# Engineering an antibody Fv against an SMI1/KNR4 family protein

The target is a bacterial SMI1/KNR4 family protein: MTGDQLTLPAPLREAHDGGFDYDGGDGIDFEPYDAFLTLAETAEWWQAWSGNPSMDGVDFRIFGQDGTGGLAACWLVRPGEPIERQPVVFLGSEGEMSVVARDLAAYLWLLADGFGPMEATMWPQHEHRPRPDARRTTIAERYAPQARQTAPEVIEAARAEFPDFEPFIESLCH

The starting binder is an antibody Fv: VH: QVQLVQSGAEVKKPGASVKVSCKASGYTFTDYLIHWVRQAPGQGLEWMGYIYPGNGKTKYNEKFRGKATMTSDTSASTAYMELSSLRSDDTAVYYCARDNGFELEFTYWGQGTTVTVSS VL: DIVMTQSPSTLSASVGDRVTITCKASQDISEHLAWYQQKPGKAPKLLISDASNLESGVPSRFSGSGSGTEFTLTISSLQPDDFATYFCQQLFDTVRTFGQGTKLEIK

Folding the sequences together gives this model.
């Protein structure tokens, strides 16, 4: 069912609920969506971003954007695994990119420590300090108690597990 | 299909220890928590704690801290729960259960292991 | 710990009766509540997730409702197979506490 393929996992919806406050750069610059983008919308975005008219983006499930139009997505890099086990990536409007969390469990702890996808991508070059969020910490403890970690730990583990992400994305661009 | 098969019934004397096993099949053992639940005779269910076989991390209900030790053997896809310094009020059925990942509920249960502690 | 209190502790009913079992949480747990059925000598069986979602293979005569602190499990027309003990469980925090149980007996 295509509708079921677009439904966000409950932990992701709960963690995004209530939105985010940029707070002059001290908070999170992220606008979450209510569902994953459709395949047509995903392909259109990828073709514009990459300059490659043959990009279909089928290995990505886009779930939100930052204020400049950079997108966050689940990257379906682990064959046969559910969406919750796939890494979360950010593709910025100016070409900045990274794997920001190794899976949904880690992403919940990233948000709980006051980092969104853009803030995680820019760390540590842009100074952004961990800023615990009590509500999102409760959500992360409910769904992923085994994965408790700080935002720097989430980011470092994700980059270490997927060191070839940026070369891979660049290989898709024209 | 997911299946949890526990070791057989045990009769022990006070002061002994017992180690209950829970062999998992039908899924990737390291991907899910294994919970342990106690049910004393004629009583309700009591959550004892969990182990995450993926990294060995445990959490214990405070009531069972020091009494129960949860471990796993990933090569055998088996979780263990050891009770030390047994007393007669440790007589119970002990279940292992797997949660359902992000759908939290205990969908899969072992058949239970009866531990009887008698003098 | 979040305390889950069930009522009644024992319920006597006849085949065909409609029964309701309640579960009260000591704090707001949103909809993070499950219901289990347990027959003598058997492991518990999951019936209801997220307060109201019927598990696959569970008869439609079972239903759950509620949110916050008060929850109900309803069996619309009792069958012989339904005489069992029923437990609620909160899933709001990592210390996953159960209610004390409700034993449903034949009248």
């Amino acid at each position: 069912m295509t509708g079921d393929q677009l439904t966000l996992p409950a932990p992701l919806r709960e963690a995004h609920d209530g939105g985010f406050d940029y707070d002059g750069g001290d908070g999170i610059d992220f606008e979450p969506y209510d569902a994953f983008l459709t395949l047509a919308e995903t392909a259109e975005w990828w073709q514009a971003w990459s300059g490659n008219p043959s990009m279909d983006g089928v290995d990505f499930r886009i779930f939100g954007q930052d204020g400049t139009g950079g997108l966050a997505a689940c990257w379906l890099v682990r064959p046969g695994e559910p969406i919750e086990r796939q890494p979360v990536v950010f593709l910025g409007s100016e070409g900045e990119m990274s794997v920001v969390a190794r899976d949904l469990a880690a992403y919940l702890w990233l948000l709980a420590d006051g980092f969104g996808p853009m803030e995680a991508t820019m760390w540590p070059q842009h100074e952004h300090r961990p800023r615990p969020d009590a509500r999102r910490t409760t959500i992360a403890e409910r769904y992923a108690p085994q994965a408790r970690q700080t935002a720097p730990e989430v980011i470092e583990a994700a980059r270490a597990e997927f060191p070839d992400f940026e070369p891979f994305i660049e290989s898709l661009c024209h | 299909q997911v299946q949890l098969v526990q070791s057989g019934a045990e009769v022990k004397k006070p002061g002994a220890s017992v180690k209950v096993s829970c062999k998992a099949s039908g899924y990737t053992f390291t991907d899910y928590l294994i919970h342990w639940v106690r049910q004393a005779p004629g009583q309700g269910l009591e959550w004892m704690g969990y182990i995450y076989p993926g990294n060995g991390k445990t959490k214990y209900n405070e009531k069972f801290r020091g009494k129960a030790t949860m471990t796993s053997d990933t090569s055998a896809s088996t979780a263990y729960m050891e009770l030390s310094s047994l007393r007669s009020d440790d007589t119970a059925v002990y279940y292992c259960a797997r949660d359902n990942g992000f759908e939290l509920e205990f969908t899969y249960w072992g058949q239970g292991t009866t531990v009887t502690v008698s003098s | 710990d979040i305390v889950m209190t069930q009522s009644p502790s024992t319920l006597s009913a006849s085949v065909g009766d409609r029964v309701t079992i309640t579960c009260k949480a000591s704090q707001d747990i949103s909809e993070h509540l499950a219901w289990y059925q347990q027959k003598p000598g058997k492991a518990p069986k999951l019936l209801i997730s997220d307060a109201s979602n019927l598990e696959s293979g569970v008869p439609s005569r079972f239903s759950g409702s509620g949110s916050g602190t008060e929850f109900t499990l309803t069996i619309s027309s009792l069958q012989p197979d339904d005489f069992a003990t029923y437990f609620c469980q909160q899933l709001f925090d990592t210390v996953r506490t159960f209610g004390q149980g409700t034993k449903l007996e034949i009248k």

Numbering runs sequentially along each chain, and binder residues are marked heavy or light. The site is mostly helical. Heavy Phe102 in CDR-H3 sits in a largely nonpolar patch around target Leu104, while heavy Leu104 lies against target Arg142 and Tyr143. CDR-H2 covers the target loop at Pro145 and Gln146, heavy Asp31 pairs with target Arg85, and the light chain meets target Arg142.

All structures and outcomes here come from computation, and none from an assay.

## Heavy K57N and light H32W

Heavy Lys57 grazes target Pro145, Gln146 and Arg148, and light His32 in CDR-L1 rests on target Arg142. Together these swaps yield a far looser predicted binder, so the starting design remains the parent. The mutant cannot be placed reliably on the target, which leaves the cause open.

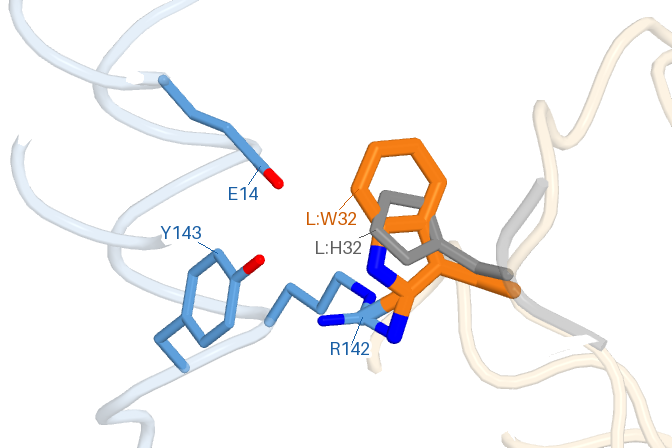
Light H32W, with the old side chain gray, the new one orange, and target Glu14, Arg142 and Tyr143 blue. Only one of the repeated predictions is pictured each time, with dashes for its possible hydrogen bonds; the discussion ignores those that don't recur across predictions.

## Heavy K57L and heavy F102I

Heavy Lys57 skims the target loop, while heavy Phe102 touches target Pro11, Glu84, Leu104, Ala105 and Tyr143. Should both swaps be adopted, the target is expected to be held about equally tightly. The parent stays.

Heavy Leu57 meets target Gln146, and heavy Ile102 keeps the ring's partners and adds target Leu108. Heavy Glu103, however, nears target Glu84, and repulsion may offset the new packing.

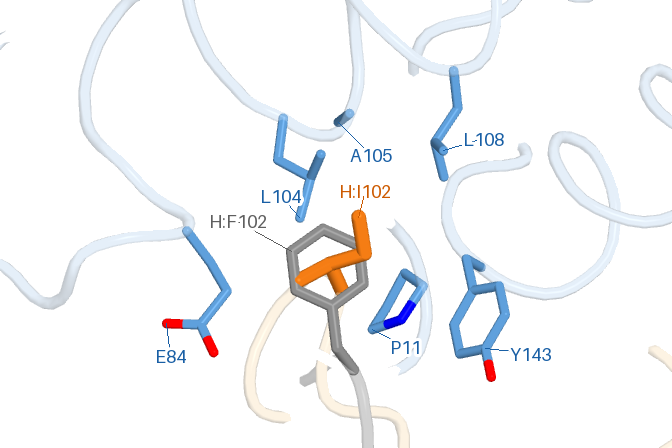
Heavy F102I among target Pro11, Glu84, Leu104, Ala105, Leu108 and Tyr143.

## Heavy G101D and heavy T107H

These swaps change two CDR-H3 residues, Gly101 and Thr107, that have no lasting target contact. What follows for predicted binding is enhancement, and the mutant becomes the parent.

Heavy Asp101 forms a salt bridge with target Arg85, and light His32 gains a hydrogen bond to target Glu14. Heavy His107 stays clear of the target, so the charge pair is the likelier cause, although neither swap is tested alone.

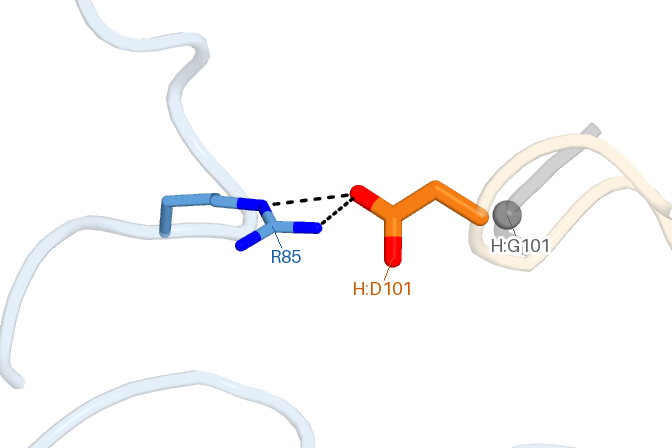
Heavy G101D beside target Arg85.

## Heavy Y52V and light F92Y

Heavy Tyr52 lies against target Gln146. Light Phe92 in CDR-L3 packs against target Arg142 and makes a backbone hydrogen bond to it. The computed verdict is reduced binding, and the parent is kept.

Heavy Val52 still reaches the glutamine, while light Tyr92 retains only the hydrogen bond. The smaller valine or the lost packing on the arginine could be responsible.

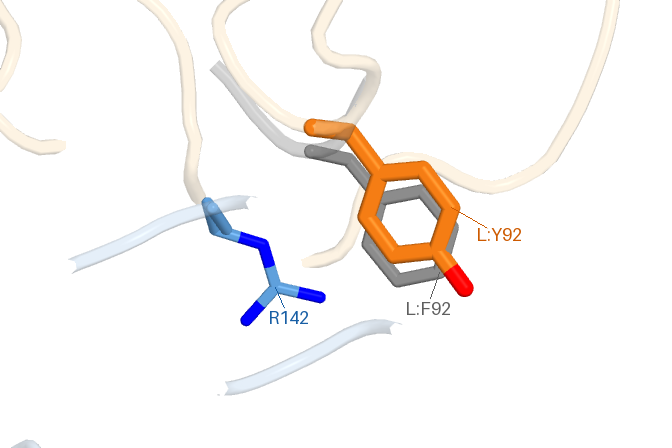
Light F92Y beside target Arg142.

## Light H32D and light L91Q

Light His32 hydrogen-bonds to target Glu14 and Arg142 and rests on the latter, which light Leu91 only brushes. The pair yields a far looser binder in the model and is dropped. No dependable pose emerges, so repulsion between the new aspartate and target Glu14 is only a conjecture.

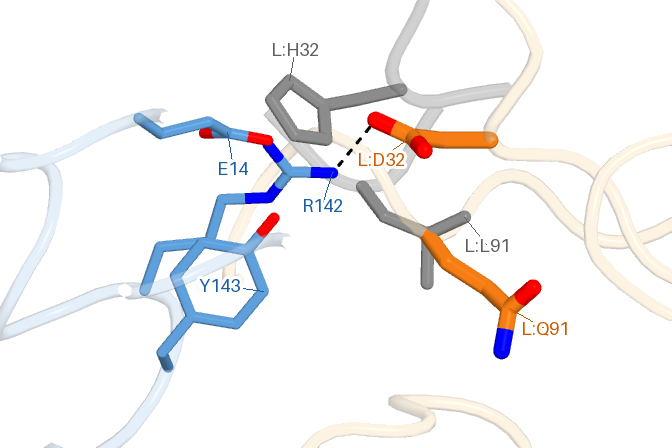
Light H32D and L91Q with target Glu14, Arg142 and Tyr143.

## Heavy D101G and light L91V

Heavy Asp101 pairs with target Arg85, and light Leu91 grazes target Arg142. Should these swaps be adopted, the target is predicted to be held more weakly, so the parent stands.

Heavy Gly101 loses the salt bridge, light Val91 remains marginal, and light His32 stops packing against target Arg142. A new hydrogen bond from heavy Lys57 to the backbone of target Pro145 apparently fails to compensate.

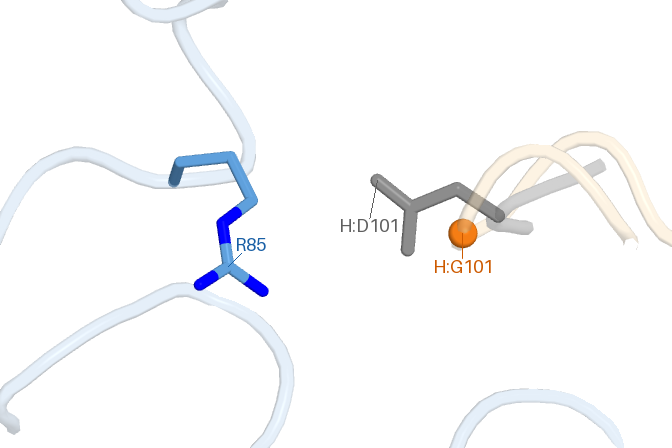
Heavy D101G beside target Arg85.

## Heavy K57L and heavy D99N

Neither heavy Lys57 nor heavy Asp99 touches the target steadily in this parent. When both are changed, predicted binding is enhanced, and the two swaps carry forward.

Heavy Leu57 settles against target Gln146, though light Phe92 loses its packing on target Arg142. Leucine may offer the loop a better surface than flexible lysine does. Heavy Asn99 makes no stable contact, but removing a charge there could matter indirectly.

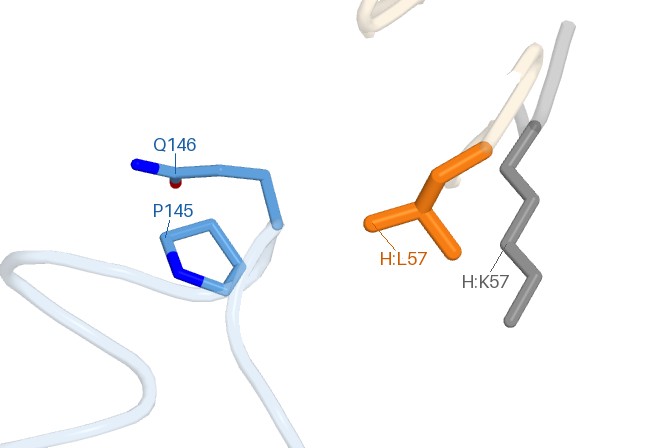
Heavy K57L with target Pro145 and Gln146.

## Heavy Y50V and heavy F102L

Heavy Tyr50 rests on target Pro145, and heavy Phe102 fills the nonpolar patch. The modelled verdict is greatly reduced binding, and neither swap is kept.

Heavy Leu102 touches the same residues as phenylalanine, but heavy Val50 loses the proline, which heavy Leu33 now meets. Light His32 also loses its packing on target Arg142. Aromatic rings stack well on proline, so removing the tyrosine plausibly contributes.

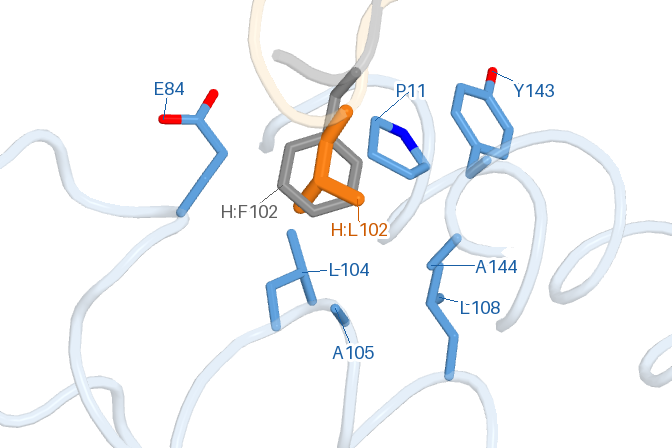
Heavy F102L with target residues including Pro11, Leu104, Ala105 and Tyr143.

## Light H32Y and light F92Q

Light His32 hydrogen-bonds to target Glu14 and leans on target Arg142, to which light Phe92 makes its backbone hydrogen bond. These swaps yield a much looser predicted binder and are discarded. With no trustworthy pose, contacts cannot explain the loss, although the other mutants lacking this histidine behave alike.

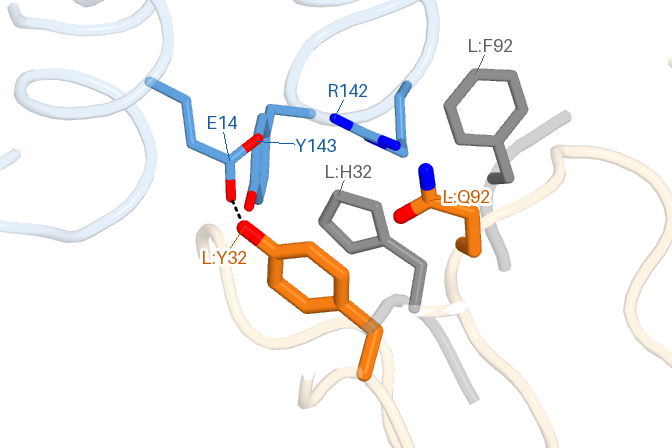
Light H32Y and F92Q with target Glu14, Arg142 and Tyr143.

## Light F92M and light T94D

Light Phe92 has its backbone hydrogen bond to target Arg142, and light Thr94 just reaches target Glu141. With both swaps adopted, the target is expected to be held far more weakly. The parent is retained.

Light Met92 loses the hydrogen bond, light Asp94 brings negative charge close to target Glu141, and heavy Leu57 slips off target Gln146. Repulsion and lost contacts probably both count.

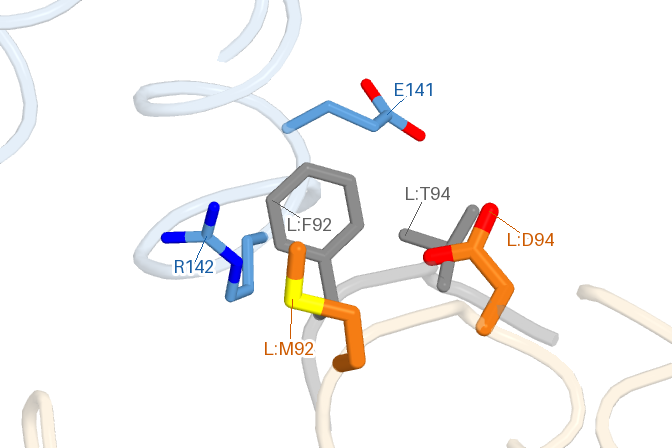
Light F92M and T94D with target Glu141 and Arg142.

## Heavy F102G and light R96Q

The binder is changed at heavy Phe102, in the nonpolar patch, and light Arg96, which brushes target Arg142. What follows for computed binding is severe impairment, and the parent stays. The pose is uncertain, but glycine has no side chain and would presumably leave the patch uncovered.

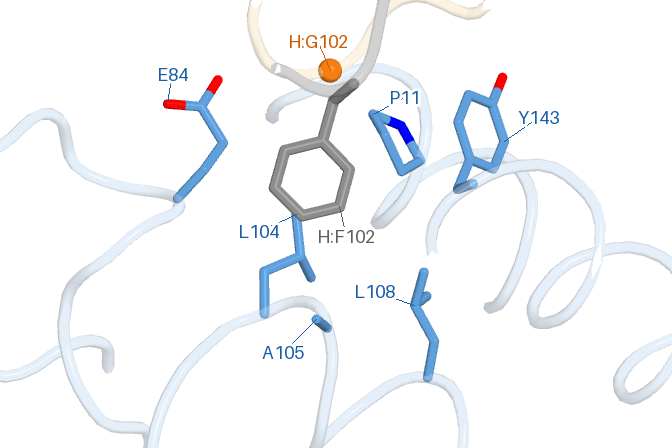
Heavy F102G, laid onto the parent's pose, with target residues including Pro11, Leu104, Ala105 and Tyr143.

## Heavy Y32L and heavy L57I

Heavy Tyr32 in CDR-H1 grazes target Arg85, and heavy Leu57 lies against target Gln146. The predicted verdict is essentially unchanged binding, so neither swap carries forward.

Heavy Leu32 stays peripheral, and heavy Ile57 only skims the glutamine. Heavy Phe102 loses target Tyr143 while light Phe92 regains packing on target Arg142, shifts that may roughly cancel.

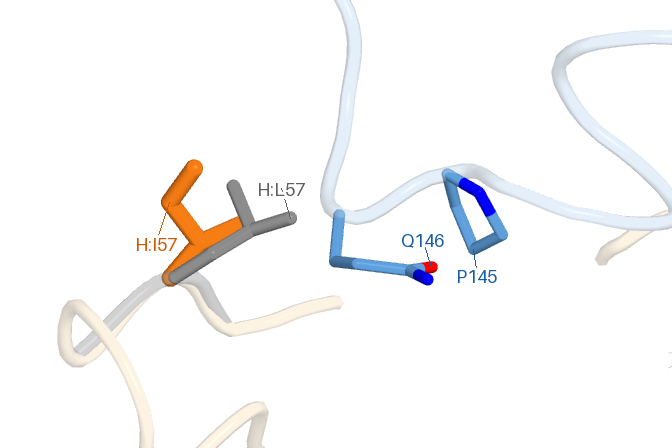
Heavy L57I with target Pro145 and Gln146.

## Light S52T and light R96S

Light Ser52 in CDR-L2 has no regular target partner, and light Arg96 lightly touches target Arg142. The two swaps yield a tighter predicted binder, which becomes the parent.

Neither new residue engages the target, and light His32 stops packing against target Arg142, so contacts do not explain the gain. Removing a positive charge near that arginine may relieve repulsion. The earlier R96Q also removes the charge, but its partner, heavy F102G, could have masked any benefit.

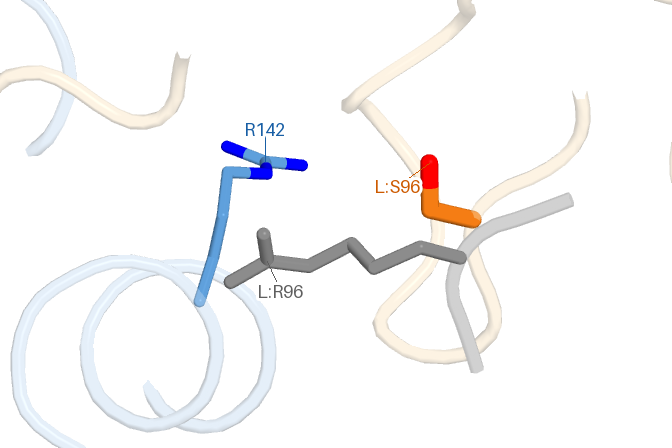
Light R96S beside target Arg142.

## Heavy D101R and heavy F102Y

Heavy Asp101 bridges to target Arg85, and heavy Phe102 occupies the nonpolar patch. Should these swaps be adopted, the modelled grip is far weaker, and the parent is kept.

Heavy Arg101 now faces a like charge. Heavy Tyr102 hydrogen-bonds to the backbone of target Ala105 but loses target Tyr143. Charge reversal is a likely cost, perhaps compounded by altered packing.

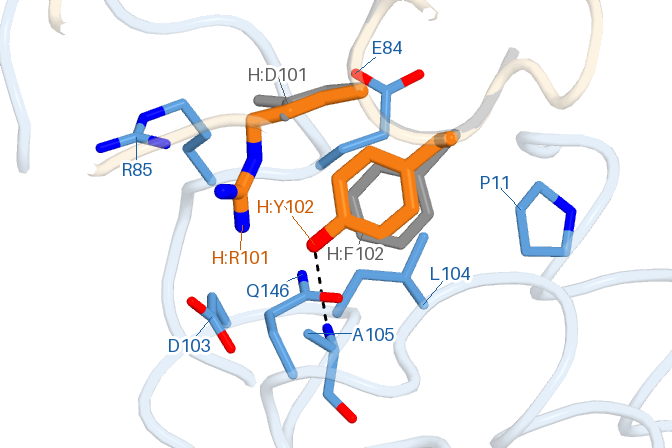
Heavy F102Y and D101R with target residues including Glu84, Arg85, Leu104 and Ala105.

## Heavy L57D and heavy D101G

Heavy Leu57 covers target Pro145 and Gln146, and heavy Asp101 pairs with target Arg85. Changing both has little net effect on predicted binding, and the parent remains.

Both positions lose their contacts, while light His32 again packs against target Arg142. This hardly explains the tie, which suggests that neither lost interaction is indispensable in this parent.

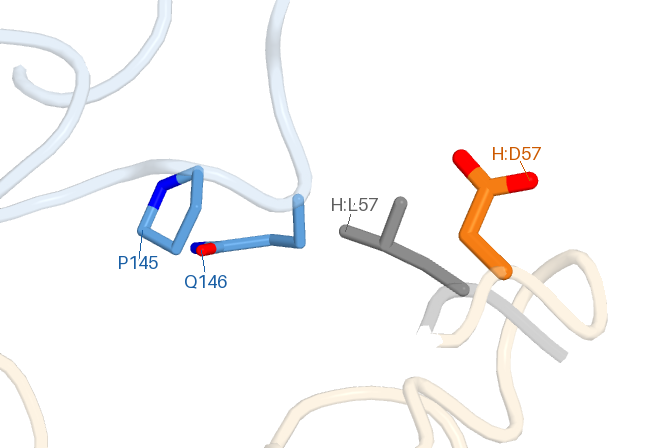
Heavy L57D with target Pro145 and Gln146.

## Heavy F102V and light L91N

Heavy Phe102 spans the patch from target Pro11 to Tyr143, and light Leu91 brushes target Arg142. The computed verdict is reduced binding, and the mutant is set aside.

Heavy Val102 loses target Tyr143, probably for lack of reach, while light Asn91 stays marginal. Heavy Asp101 gains packing on target Arg85 but nears target Asp103, and heavy Glu103 approaches target Glu84, so repulsion may contribute.

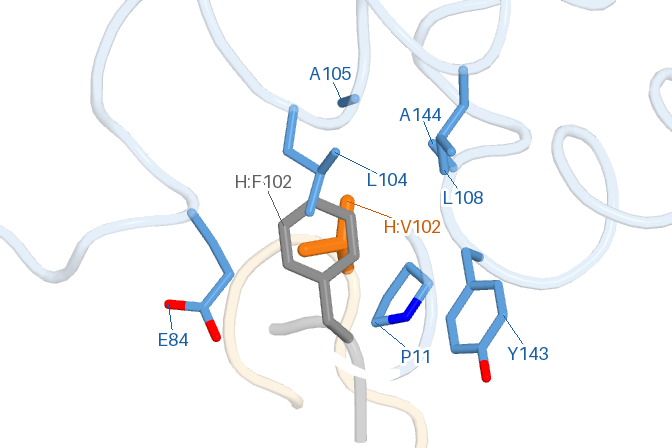
Heavy F102V with target residues including Pro11, Glu84, Leu104, Ala105 and Tyr143.

## The final design and what the target wants

The best design carries heavy K57L, D99N, G101D and T107H with light S52T and R96S: VH: QVQLVQSGAEVKKPGASVKVSCKASGYTFTDYLIHWVRQAPGQGLEWMGYIYPGNGLTKYNEKFRGKATMTSDTSASTAYMELSSLRSDDTAVYYCARNNDFELEFHYWGQGTTVTVSS VL: DIVMTQSPSTLSASVGDRVTITCKASQDISEHLAWYQQKPGKAPKLLISDATNLESGVPSRFSGSGSGTEFTLTISSLQPDDFATYFCQQLFDTVSTFGQGTKLEIK

It is predicted to bind far better than the start, with moderate confidence in the modelled interface.

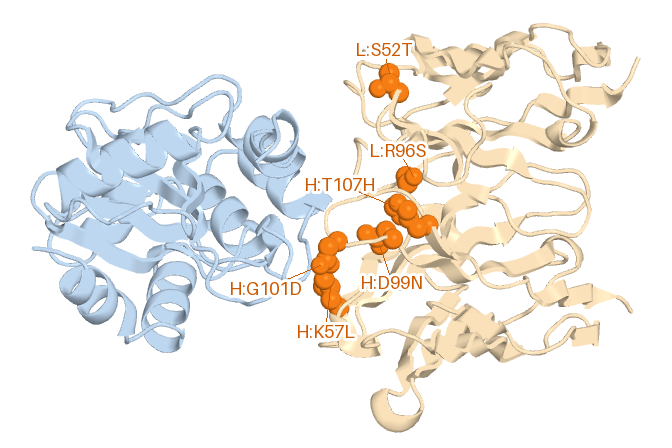
The final complex, with the target pale blue, the binder pale orange, and side chains that differ from the start as orange spheres.

The predictions favor a large hydrophobic side chain at heavy 102, against target Pro11, Glu84, Leu104, Ala105 and Tyr143. Phenylalanine serves, and isoleucine appears tolerated. They also favor tyrosines at heavy 50 and 52 over target Pro145 and Gln146, histidine at light 32 beside target Glu14, and phenylalanine at light 92 with its backbone bond to target Arg142. Heavy Leu104 adds packing but is never varied. Leucine at heavy 57 and aspartate at heavy 101 suit the site without appearing essential, and a small neutral residue seems to suit light 96.

The predictions disfavor positive charge facing target Arg85, negative charge beside target Glu141, a small side chain at heavy 102, and replacement of light His32. Because every mutant carries two swaps, each preference for a single position remains an inference.